# Reading a minibinder's interface with a SnoaL-like protein

The surface covered here, on a SnoaL-like domain-containing protein from Actinomycetes, combines a largely hydrophobic helical patch with polar loops, a strand tyrosine and positively charged arginines. A 94-residue minibinder meets it with its second and fourth helices. All structures and binding outcomes below are computed, not measured.

Target sequence: MSLTYQQQYVLDGLAGRAAILNLDARHNRLYSDGDLVGWITTFRHSGATYVRSGESFNDLRTAFDGGGGLRLVTVDHEIVVDGVDATQKCVALLLRDNQLQASGTFTDRLVYERGGWYFTSRALEWDHATRESALSV

Starting binder: SEEEKLEALEERVEEKLKDNEDVAFTVLQGIVYAQNRGLTVDQVAPLIDYLLDNGVLSLTEDQFFDVLDAYVEAVLAGEPVDIEAIVEKVKANN

This is the structural model for those sequences.
Amino acid sequence: MSLTYQQQYVLDGLAGRAAILNLDARHNRLYSDGDLVGWITTFRHSGATYVRSGESFNDLRTAFDGGGGLRLVTVDHEIVVDGVDATQKCVALLLRDNQLQASGTFTDRLVYERGGWYFTSRALEWDHATRESALSV
Amino acid sequence: SEEEKLEALEERVEEKLKDNEDVAFTVLQGIVYAQNRGLTVDQVAPLIDYLLDNGVLSLTEDQFFDVLDAYVEAVLAGEPVDIEAIVEKVKANN
Repeated sequence: MSLTYQQQYVLDGLAGRAAILNLDARHNRLYSDGDLVGWITTFRHSGATYVRSGESFNDLRTAFDGGGGLRLVTVDHEIVVDGVDATQKCVALLLRDNQLQASGTFTDRLVYERGGWYFTSRALEWDHATRESALSV
Repeated sequence: SEEEKLEALEERVEEKLKDNEDVAFTVLQGIVYAQNRGLTVDQVAPLIDYLLDNGVLSLTEDQFFDVLDAYVEAVLAGEPVDIEAIVEKVKANN
């Protein structure tokens, strides 16, 4: 069976999108569970960066602010896969006690390597937060 | 259970590296990376236990992950694994 280059490229992109959506789900669950070690493994093991509302973190251990009754949900994932590289933009929703605390946008870069997709950068910008939000506002 | 095996392995790491918390964190991170690649705790534990007894503190973080990657690749390929040879090769390349 022989697929054209264009057909193979499209299929690889669809597979990448599915895997990245799983990575998003795993990232969000580990953040919500307060699982620092697990959360870090959704990022590339070295060289990954995180920005939250303009503050840059070179050490993901110090960037982690998950758990504590927070639930992170992402929706509206716009994913572009180009070979082993990808970009993503998605809506982030942060809840506590089933009440929305903040909403914003992730802007992400990802890489496929060593058998999996990993974030190389995530930039979170909270566009709207309630008075009760304790995060970067 | 797999969870109990993981907890036991993590406890060994934390105990053996209690005076080197940054290295302990790196090793715990490596265990989870190996699990994410599909290894069971029984499959990753031989590497971790070897390193805990045989110079994990002499490895840089990059060397540790290079060793881990080579180990994981060999296990997934179904090949016999020579941990000492992997470590020696990684150290010689840096």

Every swap is in the binder. Each variant is compared with the parent sequence, the best design so far, which stays in place unless a variant improves on it.

## 1. E61N + F65I + D69N

Is this variant's predicted binding stronger or weaker?

Result: Much weaker. In the parent's helix 4, E61 grazes target H45, F65 rests against it, and D69 forms a salt bridge with target R114. The swaps remove two negative charges and a ring together, and the variant cannot be placed reliably.

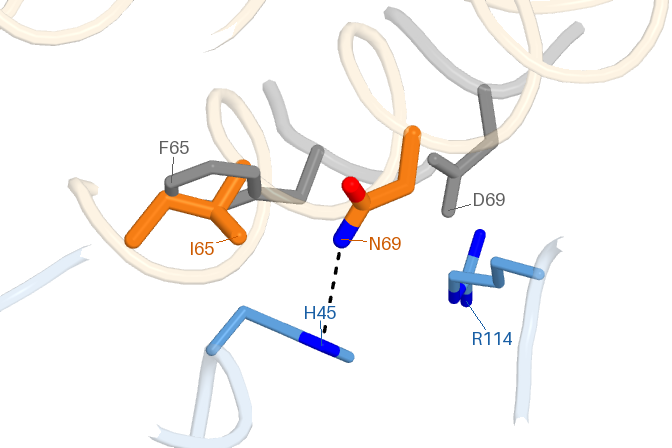
D69N and F65I near target H45 and R114, with old side chains gray, new ones orange and target residues blue. Only one of the repeated predictions is pictured each time, with dashes for its possible hydrogen bonds; the discussion ignores those that don't recur across predictions.

## 2. R37F + F65L

How does modelled binding compare with the parent's?

Result: It is worse. Binder R37, in helix 2, donates a hydrogen bond to the backbone of target R114, which phenylalanine's side chain cannot do. Leucine also replaces the ring against target H45. No dependable pose emerges, and either swap could be responsible.

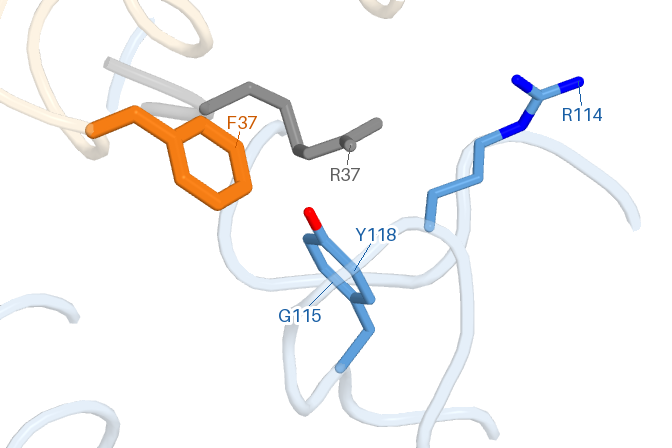
R37F near target R114, G115 and Y118.

## 3. D22E + V32T + N36M

What effect is expected on binding?

Result: It should diminish. Along the parent's helix 2, D22 pairs with target R61, V32 touches target V37 and T41, and N36 hydrogen-bonds to that threonine. The swaps lengthen the acid, add polarity and remove the amide, leaving the pose uncertain.

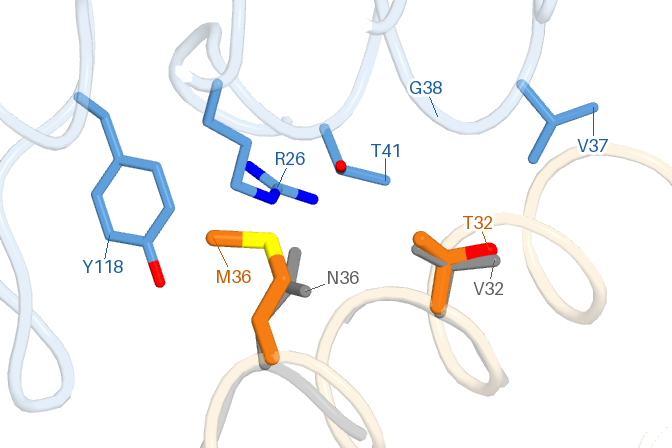
V32T and N36M near target V37, T41 and neighbours.

## 4. F25L + D69E + I83L

Does this variant retain less predicted affinity than its parent?

Result: Yes, less. Binder F25 lies across target L36, V37, I40 and R61, while I83, in helix 5, has no lasting target contact. The ring gives way to a smaller side chain and the acid facing target R114 lengthens, but without a trustworthy pose the cause stays open.

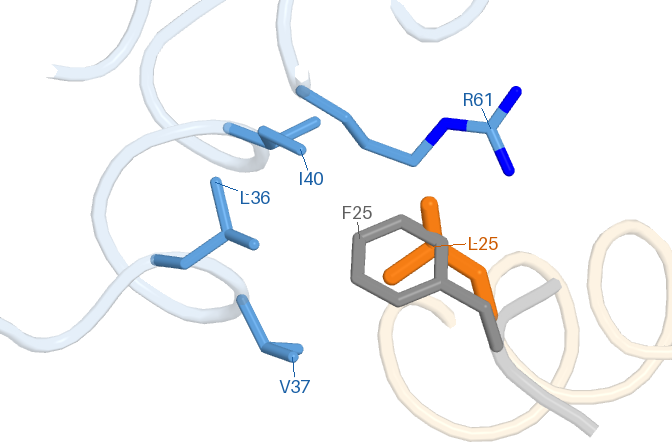
F25L near target L36, V37, I40 and R61.

## 5. S1G

What is the likely binding outcome?

Result: Predicted binding is comparable, so the parent stays. Neither residue at the binder's tip holds on to the target. Elsewhere, contacts shift, with binder D66 replacing D69 as the salt-bridge partner of target R114, to no clear benefit.

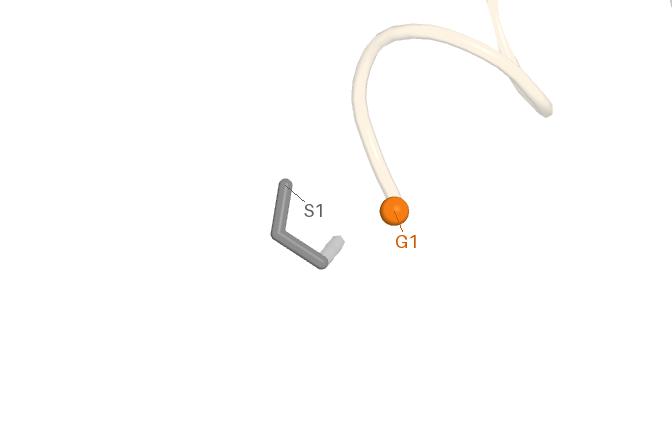
S1G, with no target residue close enough to be drawn.

## 6. N36D

Does predicted binding become stronger or weaker?

Result: Weaker. Aspartate is about the size of asparagine, but it is charged and cannot donate a hydrogen bond. The pose becomes unreliable after this single swap, suggesting that target T41 favors a neutral amide partner.

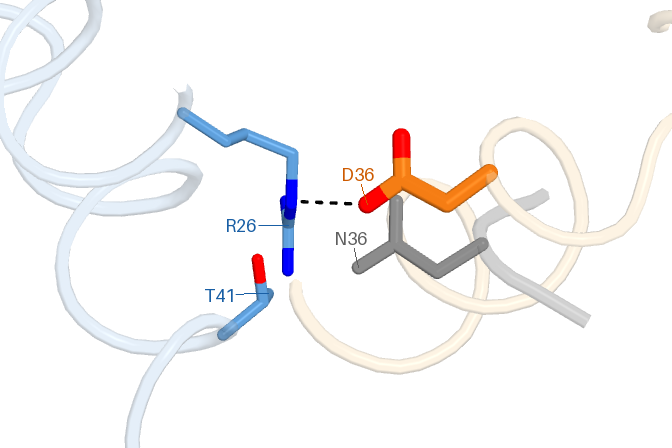
N36D near target R26 and T41.

## 7. Q29V

Following this swap, how does modelled binding compare?

Result: It is better, and this variant becomes the parent. In helix 2, glutamine touches target I40, whereas valine reaches both I40 and V37. A compact nonpolar side chain probably suits this greasy patch better. Binder D62 also gains a hydrogen bond to target S46, and D66 a salt bridge to target R114.

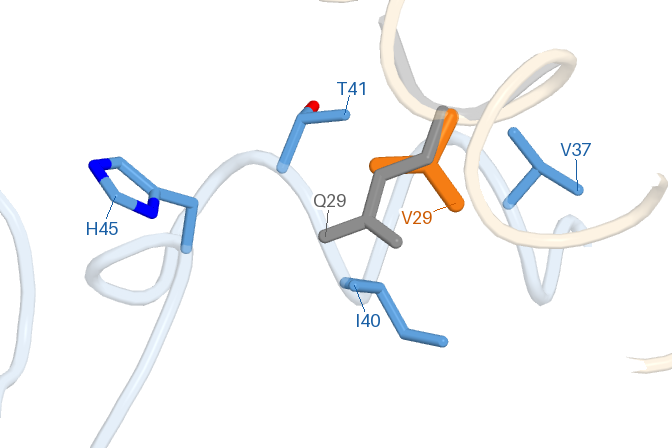
Q29V near target V37, I40, T41 and H45.

## 8. P46V + D69E

What should these swaps do to binding?

Result: They are expected to diminish it. Binder position 46, in helix 3, makes no steady target contact with either residue. The longer E69 still touches target R114 but loses the salt bridge, which may contribute, as might removing the proline.

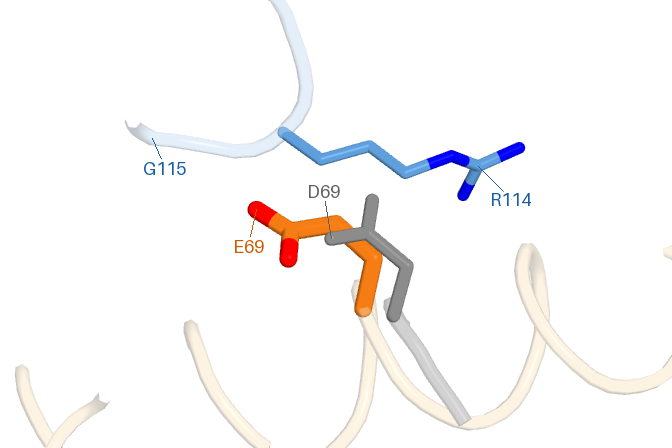
D69E near target R114 and G115.

## 9. V44I + D69E

Does this variant keep less modelled affinity?

Result: Yes, it keeps less. Binder position 44, also in helix 3, stays off the interface. E69 again touches target R114 without a salt bridge. The repetition makes D69E a suspect in this parent, though it is not tested alone.

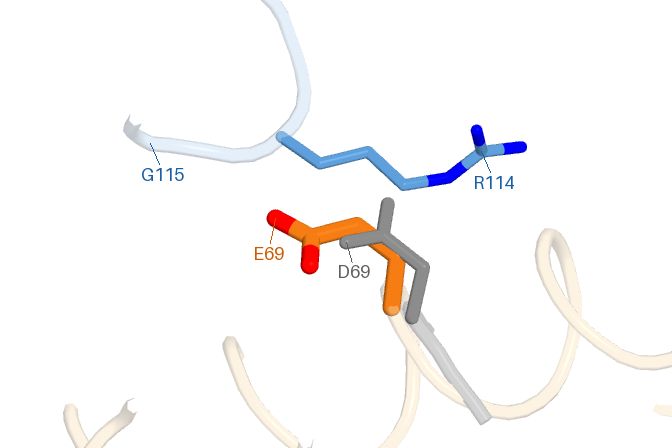
D69E beside target R114 and G115.

## 10. E10K + F25L

What outcome is likely relative to the parent?

Result: Predicted binding improves, and both swaps carry forward. Position 10, in helix 1, reverses charge away from the interface. L25 keeps target L36 and R61 but gives up V37 and I40. Binder L28 now meets target V37 and binder D69 hydrogen-bonds to target H45, while the bonds from binder D62 and D66 disappear. These trades do not clearly explain the gain.

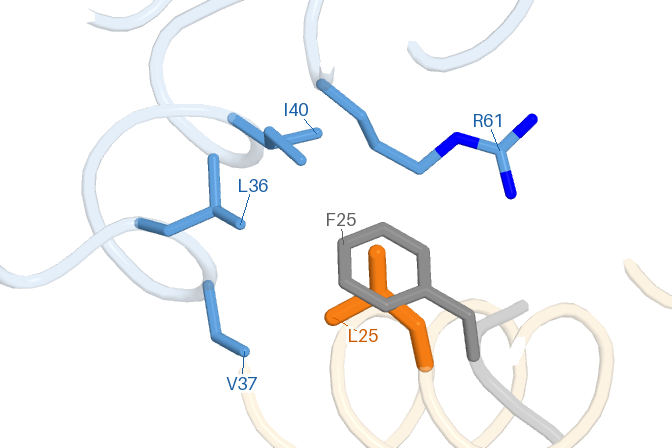
F25L beside target L36, V37, I40 and R61.

## 11. L25F + L68E + D69E

Is binding predicted to be stronger or weaker?

Result: Much stronger, making this the new parent. The restored F25 again spans target L36, V37, I40 and R61. Binder E68 makes no steady target contact. E69 loses aspartate's hydrogen bond to target H45 and salt bridge to target R114, but binder D66 now pairs with that arginine and the F65 backbone hydrogen-bonds to it.

Fuller hydrophobic coverage and a rearranged grip on the arginine may both help, though no swap can claim sole credit. D69E is evidently acceptable in this company.

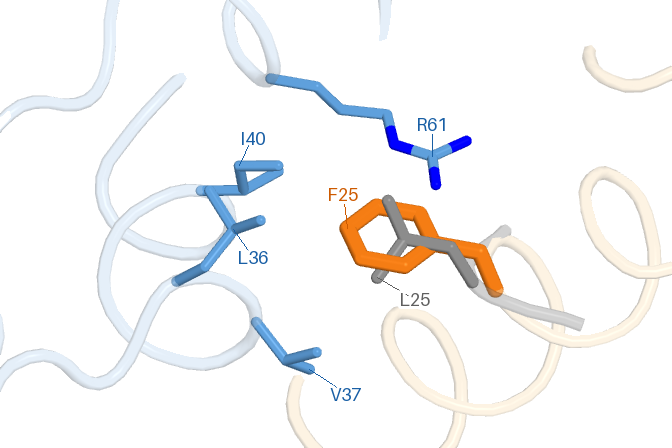
L25F near target L36, V37, I40 and R61.

## 12. F25Y + R37E + D66E

How does this variant compare in modelled binding?

Result: It is far worse. Y25 loses target L36 and I40, E66 lets go of target R114, and the F65 backbone bond disappears. E37 trades its bond to the target backbone for a salt bridge with R114 and a hydrogen bond to target Y118. Binder E68 also pairs with the arginine, so new charge pairs do not guarantee a gain.

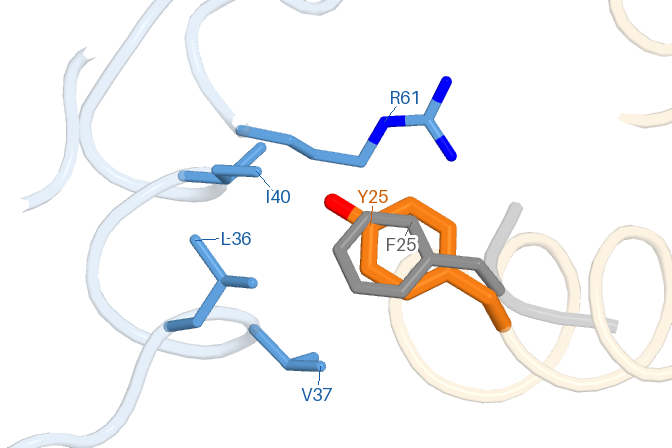
F25Y near target L36, V37, I40 and R61.

## 13. R37L + D62N

What is the expected effect on binding?

Result: It should fall sharply. L37 only brushes target R114 and Y118 and cannot make arginine's hydrogen bond to the backbone. Binder position 62 is marginal before and after. The lost bond is a plausible cause, despite a new salt bridge from binder E69 to target R114.

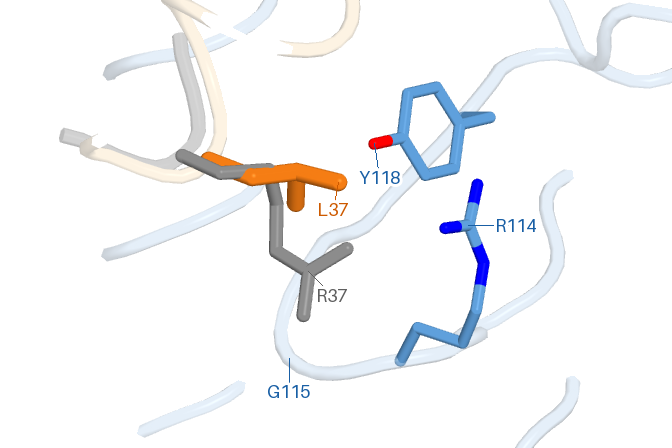
R37L near target R114, G115 and Y118.

## 14. F25Y + R37E + F65H

Is less predicted affinity retained here?

Result: Yes, far less. Y25 loses target I40, perhaps because its hydroxyl fits the patch poorly. Binder E37 and E68 again pair with target R114, while D66 releases it. H65 still touches target H45 but lacks the backbone bond to R114. Every replacement of binder R37 accompanies a loss, though always alongside other swaps.

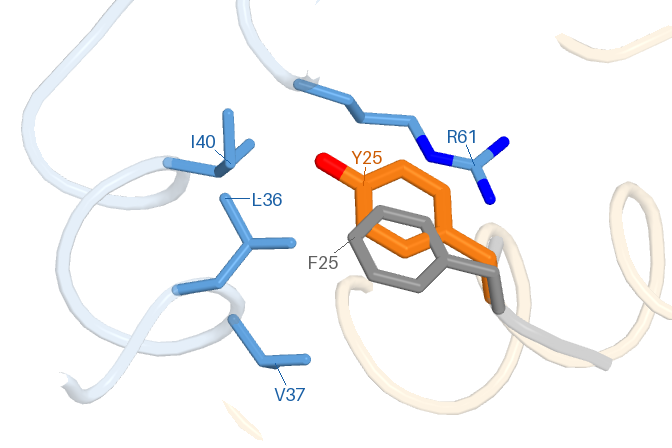
F25Y beside target L36, V37, I40 and R61.

## 15. Y33R + P46E

How is binding likely to fare?

Result: It is predicted to be impaired. Binder Y33, in helix 2, nestles against target T41, H45 and Y118 and hydrogen-bonds to the backbone of target F43 and H45. Arginine keeps all but the H45 bond, and brings positive charge toward an arginine-bearing loop region, which may hurt. Binder position 46 stays off the interface, but an indirect effect is possible.

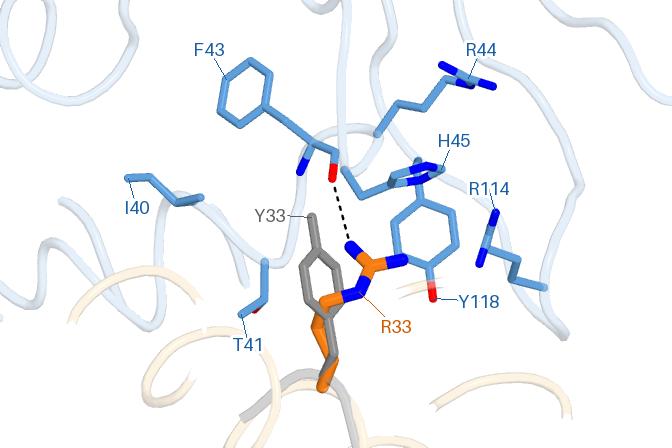
Y33R near target T41, F43, H45, Y118 and neighbours.

## 16. E69F

Stronger or weaker predicted binding?

Result: Weaker. Phenylalanine keeps contact with target R114 and adds target H45, but the binder's F65 backbone bond to R114 is lost. An acid probably suits this positive neighbourhood better than a bulky ring, even without a salt bridge.

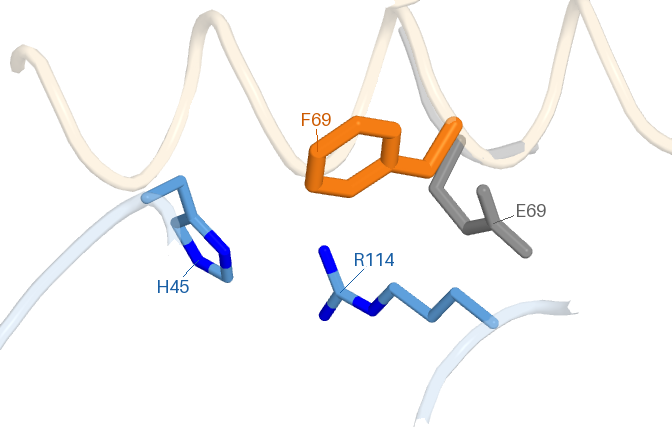
E69F near target H45 and R114.

## 17. D22N + N36I

After these swaps, how does modelled binding compare?

Result: It is far worse, with no credible pose. N22 lacks the charge to form a salt bridge with target R61, and the I36 side chain cannot hydrogen-bond to target T41. Losing both polar anchors is a likely explanation.

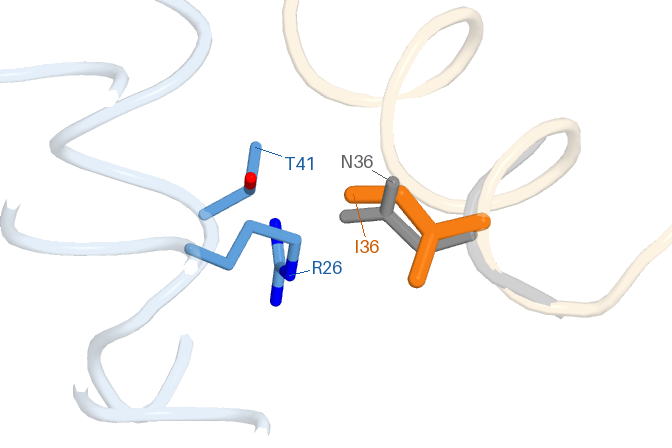
N36I near target R26 and T41, with the variant overlaid on the earlier design's pose.

## 18. F25V + F65S

What effect on binding is expected?

Result: A large decrease. V25 reaches only target R61, and S65 hydrogen-bonds to target R114 but abandons H45. Binder N36 also loses its bond to target T41. Small new contacts from binder D22, L28 and Y33 apparently cannot make up for removing both rings.

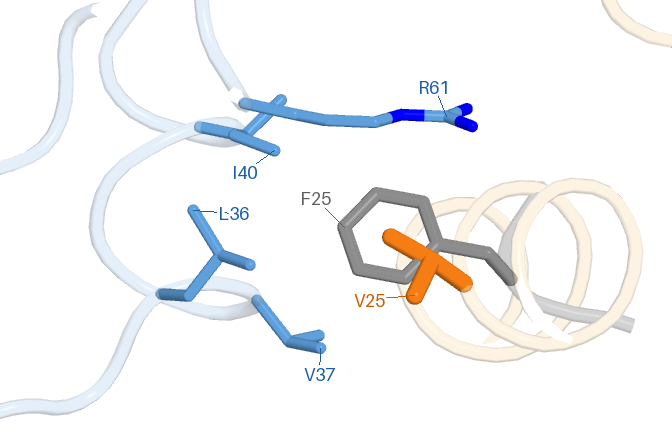
F25V near target L36, V37, I40 and R61.

## What this target wants

Variant 11 is the best overall, carrying E10K + Q29V + L68E + D69E relative to the start. Its predicted binding is far better, and its interface is modelled with confidence.

Final binder: SEEEKLEALKERVEEKLKDNEDVAFTVLVGIVYAQNRGLTVDQVAPLIDYLLDNGVLSLTEDQFFDVEEAYVEAVLAGEPVDIEAIVEKVKANN

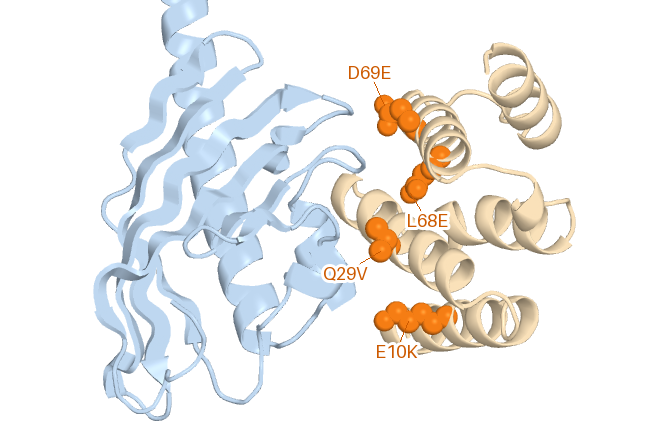
The final complex, target pale blue and binder pale orange, with side chains that differ from the start as orange spheres.

The predictions favor nonpolar coverage of the target's L36, V37 and I40 patch by binder F25, V29 and V32. Valine at 29 has the most direct support, and leucine at 25 works in one setting. Around that patch, they favor the binder's acidic D22 facing target R61, the neutral amide N36 facing target T41, and Y33 reaching the backbone of the target's H45 loop.

At the loops, the favored binder has R37 bonding to the backbone of target R114, aromatic F65 against target H45, and acids at 66 and 69 beside the arginine.

The predictions argue most directly against an acid at binder position 36 and a ring at 69. From combined swaps only, they also discourage tyrosine or valine at 25 and replacing Y33, R37 or F65, even when the replacement brings new contacts.